Substitutions in a nanobody against a Caminicella sporogenes protein

The starting design is a 113-residue nanobody modelled against a putative Se/S carrier protein-like domain-containing protein from Caminicella sporogenes. Every structure here is computed, and every effect on binding is a judgement of that modelled interface, not a measurement. Numbering runs sequentially along each chain and follows no antibody scheme.

Target sequence: MIAGQNAKYYLIVFNSKNHAYYLESILKKSGYNPKLINVPKYLSKHCSLGLIIYDENIVKFSIEKIEEKKLDIYKVYKYCFKNRKKIYEVIYKS

Starting nanobody: QVQLVESGGGLVQPGRSLRLSCAASGYRFRSYASAWYRQAPGKQRELVASINADDTIKYADSVKGRFTISRDNGKNTVYLQMNSLKPEDTAVYYCNVLDNAYWGQGTQVTVSS

A model of the two together, with the target as the first chain:
């Protein structure tokens, strides 16, 4: 992440590691390769997996799949690095 | 898939009130970020009010104290209560859900004597 730029991504935090792998697989089959990460503790209840997604349309698709398949997620965050501050906003939660 | 139905716009005199509604279909038992934007002729679209999934609320300075955003999760509906309306509030108001993922078609609000 480049200092002084407005950077944005979305982070989907899962309660179930299997559901994180499942959604990752769906996105890969559709032609998008999300970044799978271990979520920092301040953004999750427990040691959790998450998917980093930069494309707004992919986030939209992902949330639709979460609803359709009833995936067990904690929260979806929007990350913004703005004016040297890191900001996580909750855009969707269970 | 989320579908948005907006209502509540119209022509009113200064000092009067309107309540805008934005009903979102396709989500139940979950909380999602919602916002109201507006665009006056010849101006850029601006954020009016937002409520994120954890109920954190923000207002534009020009509407603070006069407008109230709220949500009814049971009806999957977000409201904008617009009190003490002024001519400068005249604009097309747009509902936005899931941080730019879904937009309504807009509803006209006109405040004129």
């Amino acid at each position: 992440m480049i200092a002084g730029q407005n950077a944005k991504y979305y982070l989907i935090v899962f309660n179930s590691k299997n559901h994180a792998y499942y959604l990752e697989s769906i996105l890969k089959k559709s032609g998008y390769n999300p970044k799978l990460i271990n979520v920092p503790k301040y953004l999750s209840k427990h040691c959790s997996l998450g998917l980093i997604i930069y494309d707004e349309n992919i986030v939209k698709f992902s949330i639709e799949k979460i609803e359709e398949k009833k995936l067990d997620i904690y929260k979806v965050y929007k990350y913004c690095f703005k004016n040297r501050k890191k900001i996580y906003e909750v855009i969707y939660k269970s | 898939q989320v579908q948005l139905v907006e209502s509540g716009g119209g022509l009113v005199q200064p000092g009067r009130s309107l309540r805008l509604s934005c009903a979102a279909s396709g989500y139940r038992f979950r909380s999602y970020a919602s916002a109201w934007y507006r665009q006056a002729p010849g101006k850029q679209r601006e954020l009016v009010a937002s409520i994120n999934a954890d109920d954190t609320i923000k207002y534009a300075d020009s509407v603070k104290g006069r407008f109230t955003i709220s949500r009814d999760n049971g009806k999957n509906t977000v409201y904008l209560q617009m009190n003490s309306l002024k001519p400068e509030d005249t604009a097309v108001y747009y509902c936005n859900v899931l941080d730019n993922a879904y937009w309504g078609q807009g509803t006209q609000v006109t405040v004129s004597s």

The nanobody sits along the target's C-terminal strand and a neighbouring helix. Binder Ser31 and Ala33 in CDR1 and Ala53 in CDR2 form backbone-to-backbone hydrogen bonds with target Lys93, Ile91 and Val90, respectively. Binder Tyr27 and Leu98 rest against target Ile63 and Tyr92, and binder Arg30 forms a salt bridge with target Glu67. In CDR3, Asp99 pairs with target Lys78, while Tyr102 lies on target Lys60 and hydrogen-bonds to Glu64. This design serves as the current lead, and each trial changes the binder.

Trial 1. Think of Asn52 to Asp, in CDR2, as a predicted upgrade to binding. Asn52 only grazes target Val90, whereas Asp52 packs against it and hydrogen-bonds to its backbone. Nearby, binder Asp54 gains salt bridges with target Lys75 and Lys93. Closer seating of CDR2 on the strand probably outweighs a new like-charge approach between binder Asp99 and target Glu89. Asp52 is carried forward.

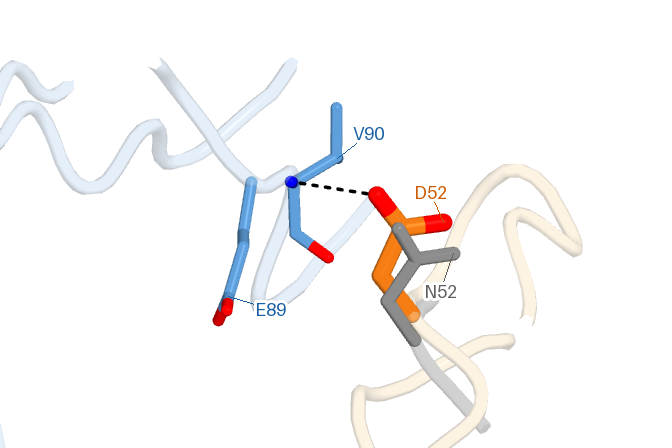
Asn52 to Asp beside target Glu89 and Val90, with the old side chain gray, the new one orange and target residues blue. Dashes in these pictures mark polar contacts in a single prediction; only those that persist from model to model count as bonds in the text.

Trial 2. Judged against the current lead, the Ala53 to Lys variant's predicted hold on the target is far looser. Ala53 pairs its backbone with target Val90 and nestles against Val90, Ile91 and Tyr92. With lysine, no reliable binding arrangement emerges. A long, charged side chain probably cannot fit where the backbones come so close. Ala53 stays.

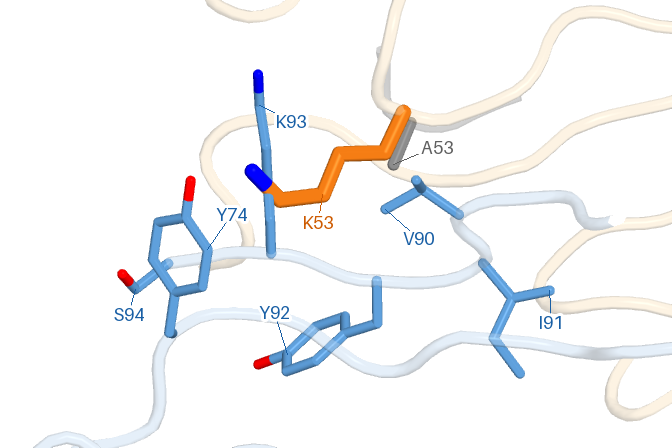
Ala53 to Lys, laid onto the earlier pose, with target Tyr74 and Val90 through Ser94.

Trial 3. Within the binder, combining Asp52 to Val, Asp54 to Trp and Tyr102 to Arg sharply decreases predicted affinity. The variant has no dependable placement on the target. Valine cannot make Asp52's side-chain hydrogen bond to target Val90, tryptophan cannot form Asp54's salt bridges, and arginine removes the ring that lies on target Lys60. Any of these could contribute, and none is kept.

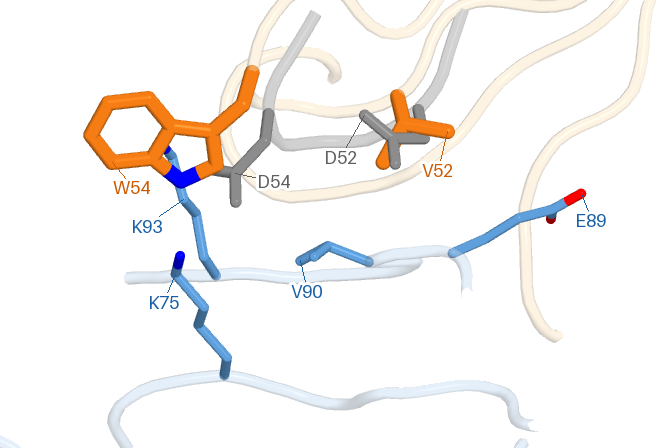
Asp54 to Trp and Asp52 to Val, laid onto the earlier pose, with target Lys75, Glu89, Val90 and Lys93.

Trial 4. In the variant with Ser31 to Leu, Lys58 to Ser and Asn100 to Arg, predicted recognition of the target is better. Leu31 keeps serine's backbone pairing and packing with target Lys93. Ser58 touches target Met1, where lysine had no stable contact. Asn100 only brushed target Glu56, but the longer, positive Arg100 forms a salt bridge with it and hydrogen-bonds to target Asn6. Binder Leu47 also gains target Met1 and Ala3, while binder Arg30 loses its salt bridge. The credit cannot be divided, and all three substitutions join the current lead.

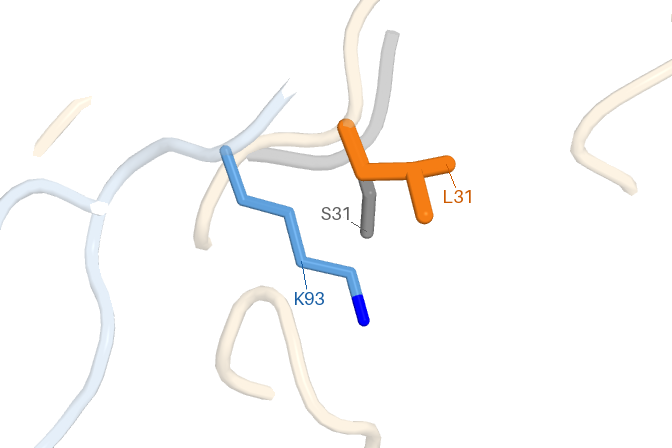
Ser31 to Leu beside target Lys93.

Trial 5. In this binder, Tyr32 to His with Ser50 to Leu and Tyr102 to Arg greatly reduces predicted binding. His32 hydrogen-bonds to target Glu67 and packs on Tyr92, and Leu50 reaches target Glu89, where both old residues made only glancing contacts. However, Arg102 lets go of target Lys60 and Glu64, and as the nanobody shifts, its Tyr27, Leu31 and Leu98 lose packing. These losses appear to outweigh the gains. The current lead stands.

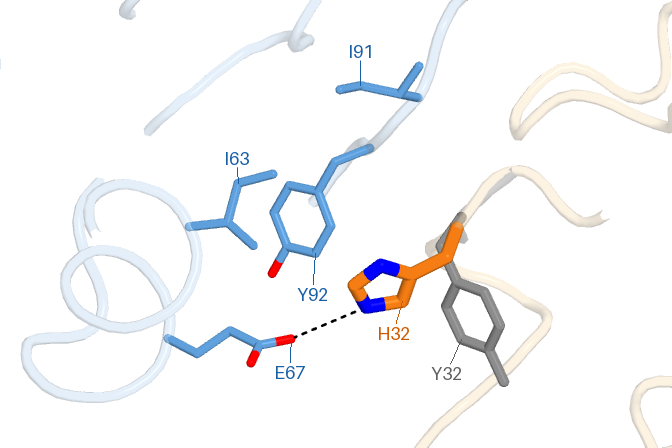
Tyr32 to His among target Ile63, Glu67, Ile91 and Tyr92.

Trial 6. Think of Tyr32 to Asn, Leu98 to Ile and Arg100 to Gly together as a predicted downgrade. Asn32 gains packing on target Tyr92 and a hydrogen bond to the Lys93 backbone. But Ile98 only skims target Ile63 and Tyr92, which leucine packed against, and Gly100 has no side chain to reach target Glu56 or Asn6. The pose moves, and binder Leu31 loses its backbone pairing. Weaker anchoring by both CDR1 and CDR3 may explain the result, and the set is dropped.

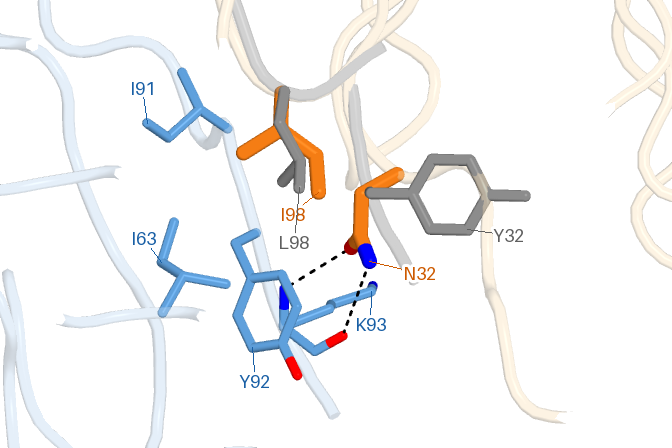
Leu98 to Ile and Tyr32 to Asn with target Ile63, Ile91, Tyr92 and Lys93.

Trial 7. Judged against the current lead, the variant with Leu31 to Asn, Ser58 to Asn and Asp99 to Ala has a looser predicted hold. Asn31 keeps the backbone pairing with target Lys93 and gains packing on Tyr92, and Asn58 still touches target Met1. Ala99 retains target Ile91 but gives up aspartate's bonds to Tyr10 and Lys78. In the shifted pose, binder Tyr32 engages target Glu67 and Tyr92 while binder Leu98 loses its packing. No single cause stands out, and nothing is carried forward.

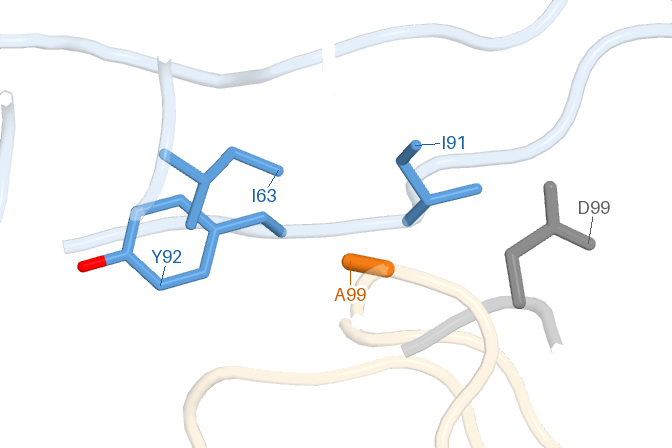
Asp99 to Ala, with the old binder laid onto the new pose, near target Ile63, Ile91 and Tyr92.

Trial 8. Within the binder, Ser58 to Asn alone does not appreciably alter predicted affinity. Either small polar residue rests on target Met1. Binder Leu47 loses that contact, and binder Arg100 comes near the like-charged target Lys78, at no evident cost. This suggests that the other substitutions drive the decline in trial 7. Ser58 stays.

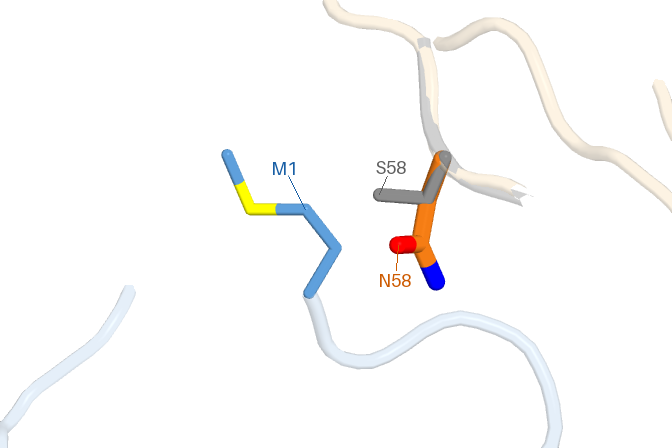
Ser58 to Asn beside target Met1.

Trial 9. In the Leu98 to Pro variant, predicted recognition is much poorer. Leucine packs against target Ile63 and Tyr92, whereas proline makes no lasting contact. Proline also restricts the backbone, which may reshape CDR3. The nanobody shifts, and its Tyr32 gains target Ile63 and Glu67, but its Tyr27, Leu47 and Arg100 lose contacts. In this background the exchange appears costly, so Leu98 remains.

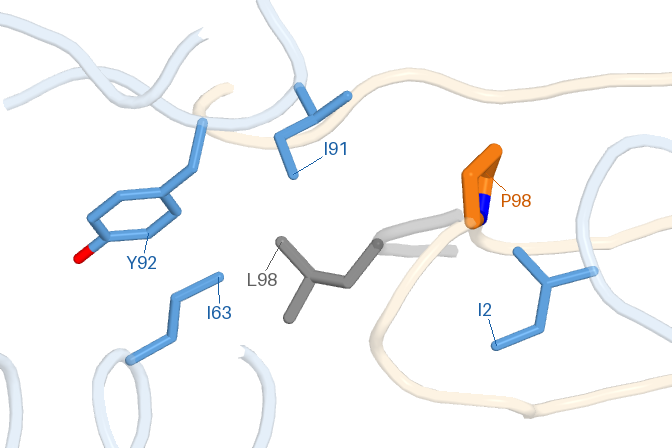
Leu98 to Pro with target Ile2, Ile63, Ile91 and Tyr92.

Trial 10. In this binder, Leu31 to Arg with Asp99 to Ala and Ala101 to Gly leaves predicted binding about the same. Arg31 keeps the backbone pairing with target Lys93, extends its packing to Tyr92 and Ser94, and hydrogen-bonds to Tyr92. Binder Tyr32 settles against the target helix as the pose shifts. Meanwhile, Ala99 gives up target Tyr10 and Lys78, and Gly101 loses alanine's packing and backbone hydrogen bond at target Lys60. CDR1's gains seem to offset CDR3's losses, and the current lead is unchanged.

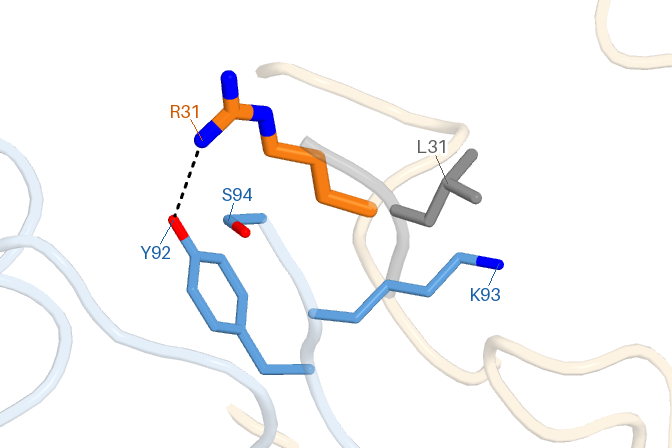
Leu31 to Arg alongside target Tyr92, Lys93 and Ser94.

Trial 11. Think of Asp54 to Asn, Leu98 to Asp and Tyr102 to Ile as a large predicted downgrade. No convincing complex forms. Asn54 lacks the charge that pairs with target Lys75 and Lys93, Asp98 brings charge to a hydrophobic contact with target Ile63 and Tyr92, and Ile102 cannot hydrogen-bond through its side chain to target Glu64. Each is a plausible liability, and all are discarded.

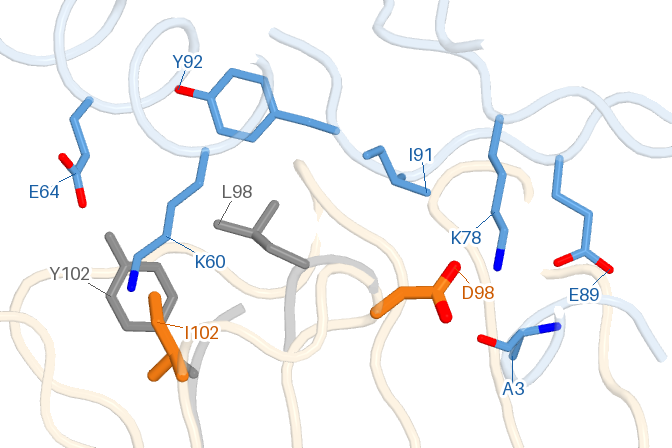
Leu98 to Asp and Tyr102 to Ile, laid onto the earlier pose, with target residues including Lys60, Glu64, Ile91 and Tyr92.

Trial 12. Judged against the current lead, the variant with Leu31 to Arg, Leu98 to Pro and Asp99 to Ala has a firmer predicted hold. Arg31 again spreads across target Tyr92, Lys93 and Ser94, and Ala99 keeps only target Ile91. Pro98 leaves target Ile63 and Tyr92, merely brushing Lys60. In the shifted pose, binder Tyr32 packs on that vacated pair and hydrogen-bonds to target Glu67, while binder Leu47 loses target Met1 and Ala3. Tyr32 makes similar gains in trials 9 and 10, so its contacts alone do not explain the improvement. Proline's effect evidently depends on its partners, and the three substitutions enter the current lead together.

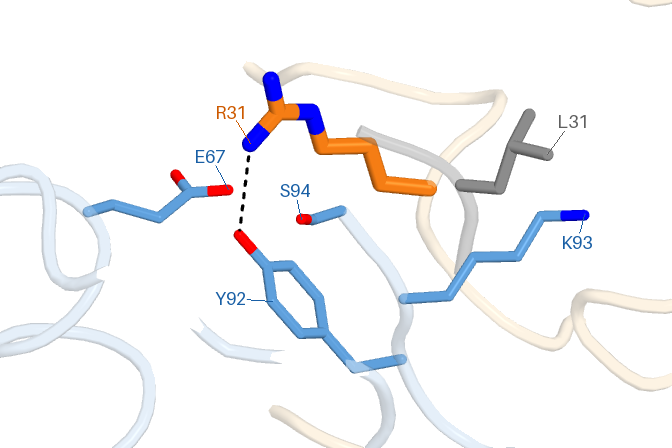
Leu31 to Arg with target Glu67, Tyr92, Lys93 and Ser94.

Trial 13. Within the binder, Asp52 to Met makes little difference to predicted affinity. Methionine gives up the hydrogen bond to target Val90 but packs on both Val90 and Glu89. Binder Asp54 loses its salt bridges, while binder Arg100 gains one with target Glu67. Close contact with Val90, which Asp and Met share and Asn lacked, may matter more here than charge. Asp52 is retained.

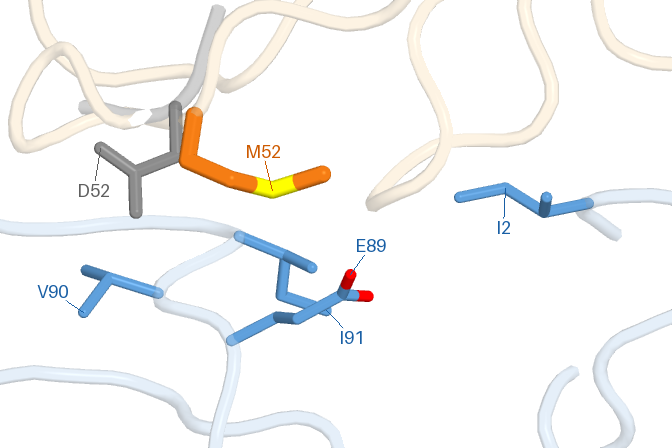
Asp52 to Met near target Ile2, Glu89, Val90 and Ile91.

Trial 14. In the variant with Arg31 to Phe, Asp54 to Ile and Arg100 to Glu, predicted recognition is far poorer. It finds no trustworthy pose. Phe31 cannot supply arginine's hydrogen bond to target Tyr92, and Ile54 cannot pair with the target lysines. Arg100 now packs on target Ile63 and forms a salt bridge with Glu64, so glutamate there would probably be repelled. The effects cannot be separated, and the current lead stands.

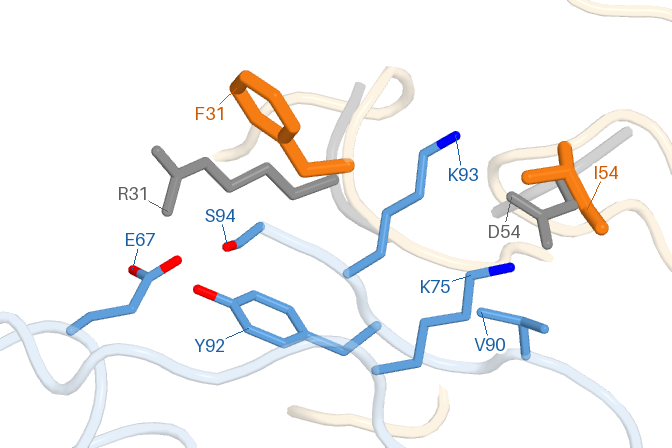
Arg31 to Phe and Asp54 to Ile, laid onto the earlier pose, with target residues including Lys75, Val90, Tyr92 and Lys93.

Trial 15. In this binder, Arg31 to Trp with Arg100 to Tyr and Ala101 to Ser strongly reduces predicted binding. Trp31 holds target Lys93 but loses Tyr92 and Ser94. Tyr100 packs along the target helix and hydrogen-bonds to Glu67, without arginine's salt bridge to Glu64. Ser101 loses alanine's faint touch on target Lys60, and binder Ala53 loses a hydrogen bond to target Lys93. The aromatic rings may be poor replacements for flexible, charged side chains here, though neither is tested alone. None of the three is kept.

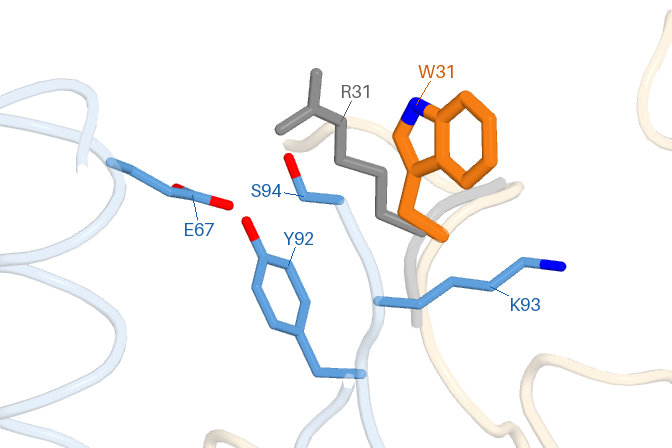
Arg31 to Trp with target Glu67, Tyr92, Lys93 and Ser94.

Trial 16. Think of Ala101 to Met as neutral for predicted binding. Alanine scarcely reaches target Lys60, while the longer methionine packs on target Glu56 and Asn57. Binder Arg100 leaves target Ile63 and switches its salt bridge from Glu64 to Glu67. The trade appears even, and Ala101 stays.

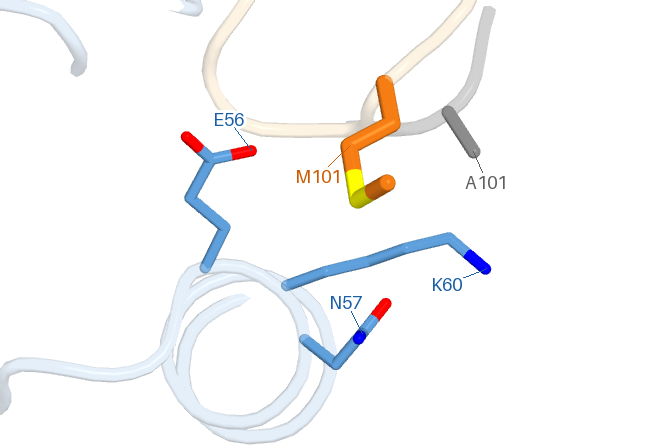
Ala101 to Met near target Glu56, Asn57 and Lys60.

Trial 17. Judged against the current lead, the Ala101 to Gly variant's predicted hold is neither firmer nor looser. Both residues only graze target Lys60, so the methyl group probably contributes little in this pose. Ala101 is retained.

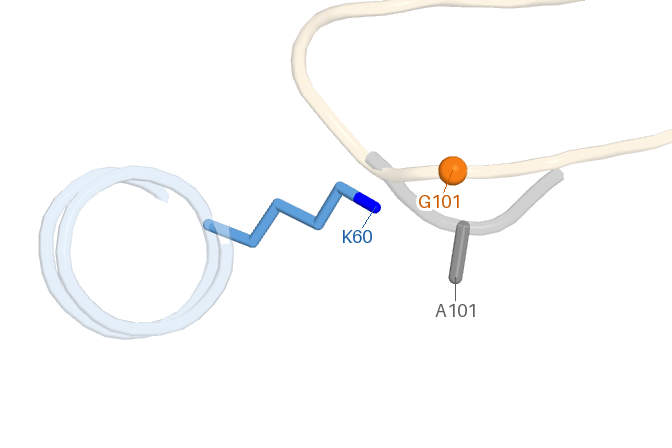
Ala101 to Gly beside target Lys60.

The best design overall comes from trial 12 and differs from the start by Arg31, Asp52, Ser58, Pro98, Ala99 and Arg100. Its predicted binding is far better than the starting design's, and its interface is modelled with confidence.

Final nanobody: QVQLVESGGGLVQPGRSLRLSCAASGYRFRRYASAWYRQAPGKQRELVASIDADDTISYADSVKGRFTISRDNGKNTVYLQMNSLKPEDTAVYYCNVPARAYWGQGTQVTVSS

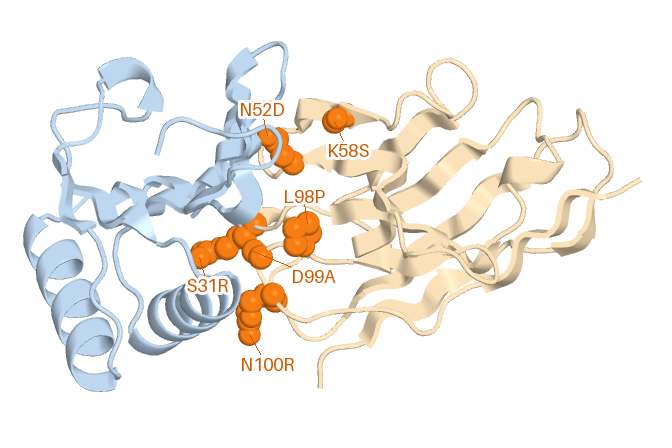
The whole final complex, with the target pale blue, the binder pale orange and side chains that differ from the start as orange spheres.

The predictions favor a binder that pairs its backbone with target Val90, Ile91 and Lys93 through positions 53, 33 and 31. Position 53 appears to need a small side chain such as alanine. Position 52 does well with Asp or Met against target Val90. Asp54 complements target Lys75 and Lys93, and every variant replacing it loses its pose, although each has other substitutions and trial 13 shows that its salt bridges can be traded away.

Toward the helix, the predictions favor binder Tyr32 spanning target Ile63, Glu67 and Tyr92, with Arg31 reaching along the end of the strand and a positive Arg100 facing the target's glutamates. Pro98 is favored only in the company of Arg31 and Ala99. Position 58 accepts Ser or Asn, and position 101 accepts Ala, Gly or Met in the final pose.

The changes to avoid, by these predictions, are lysine at binder position 53 and proline at 98 on its own. Combinations that put an aromatic at 31, remove Arg100, or replace Asp54, Tyr32 or Tyr102 also fare poorly, though the blame within each remains uncertain.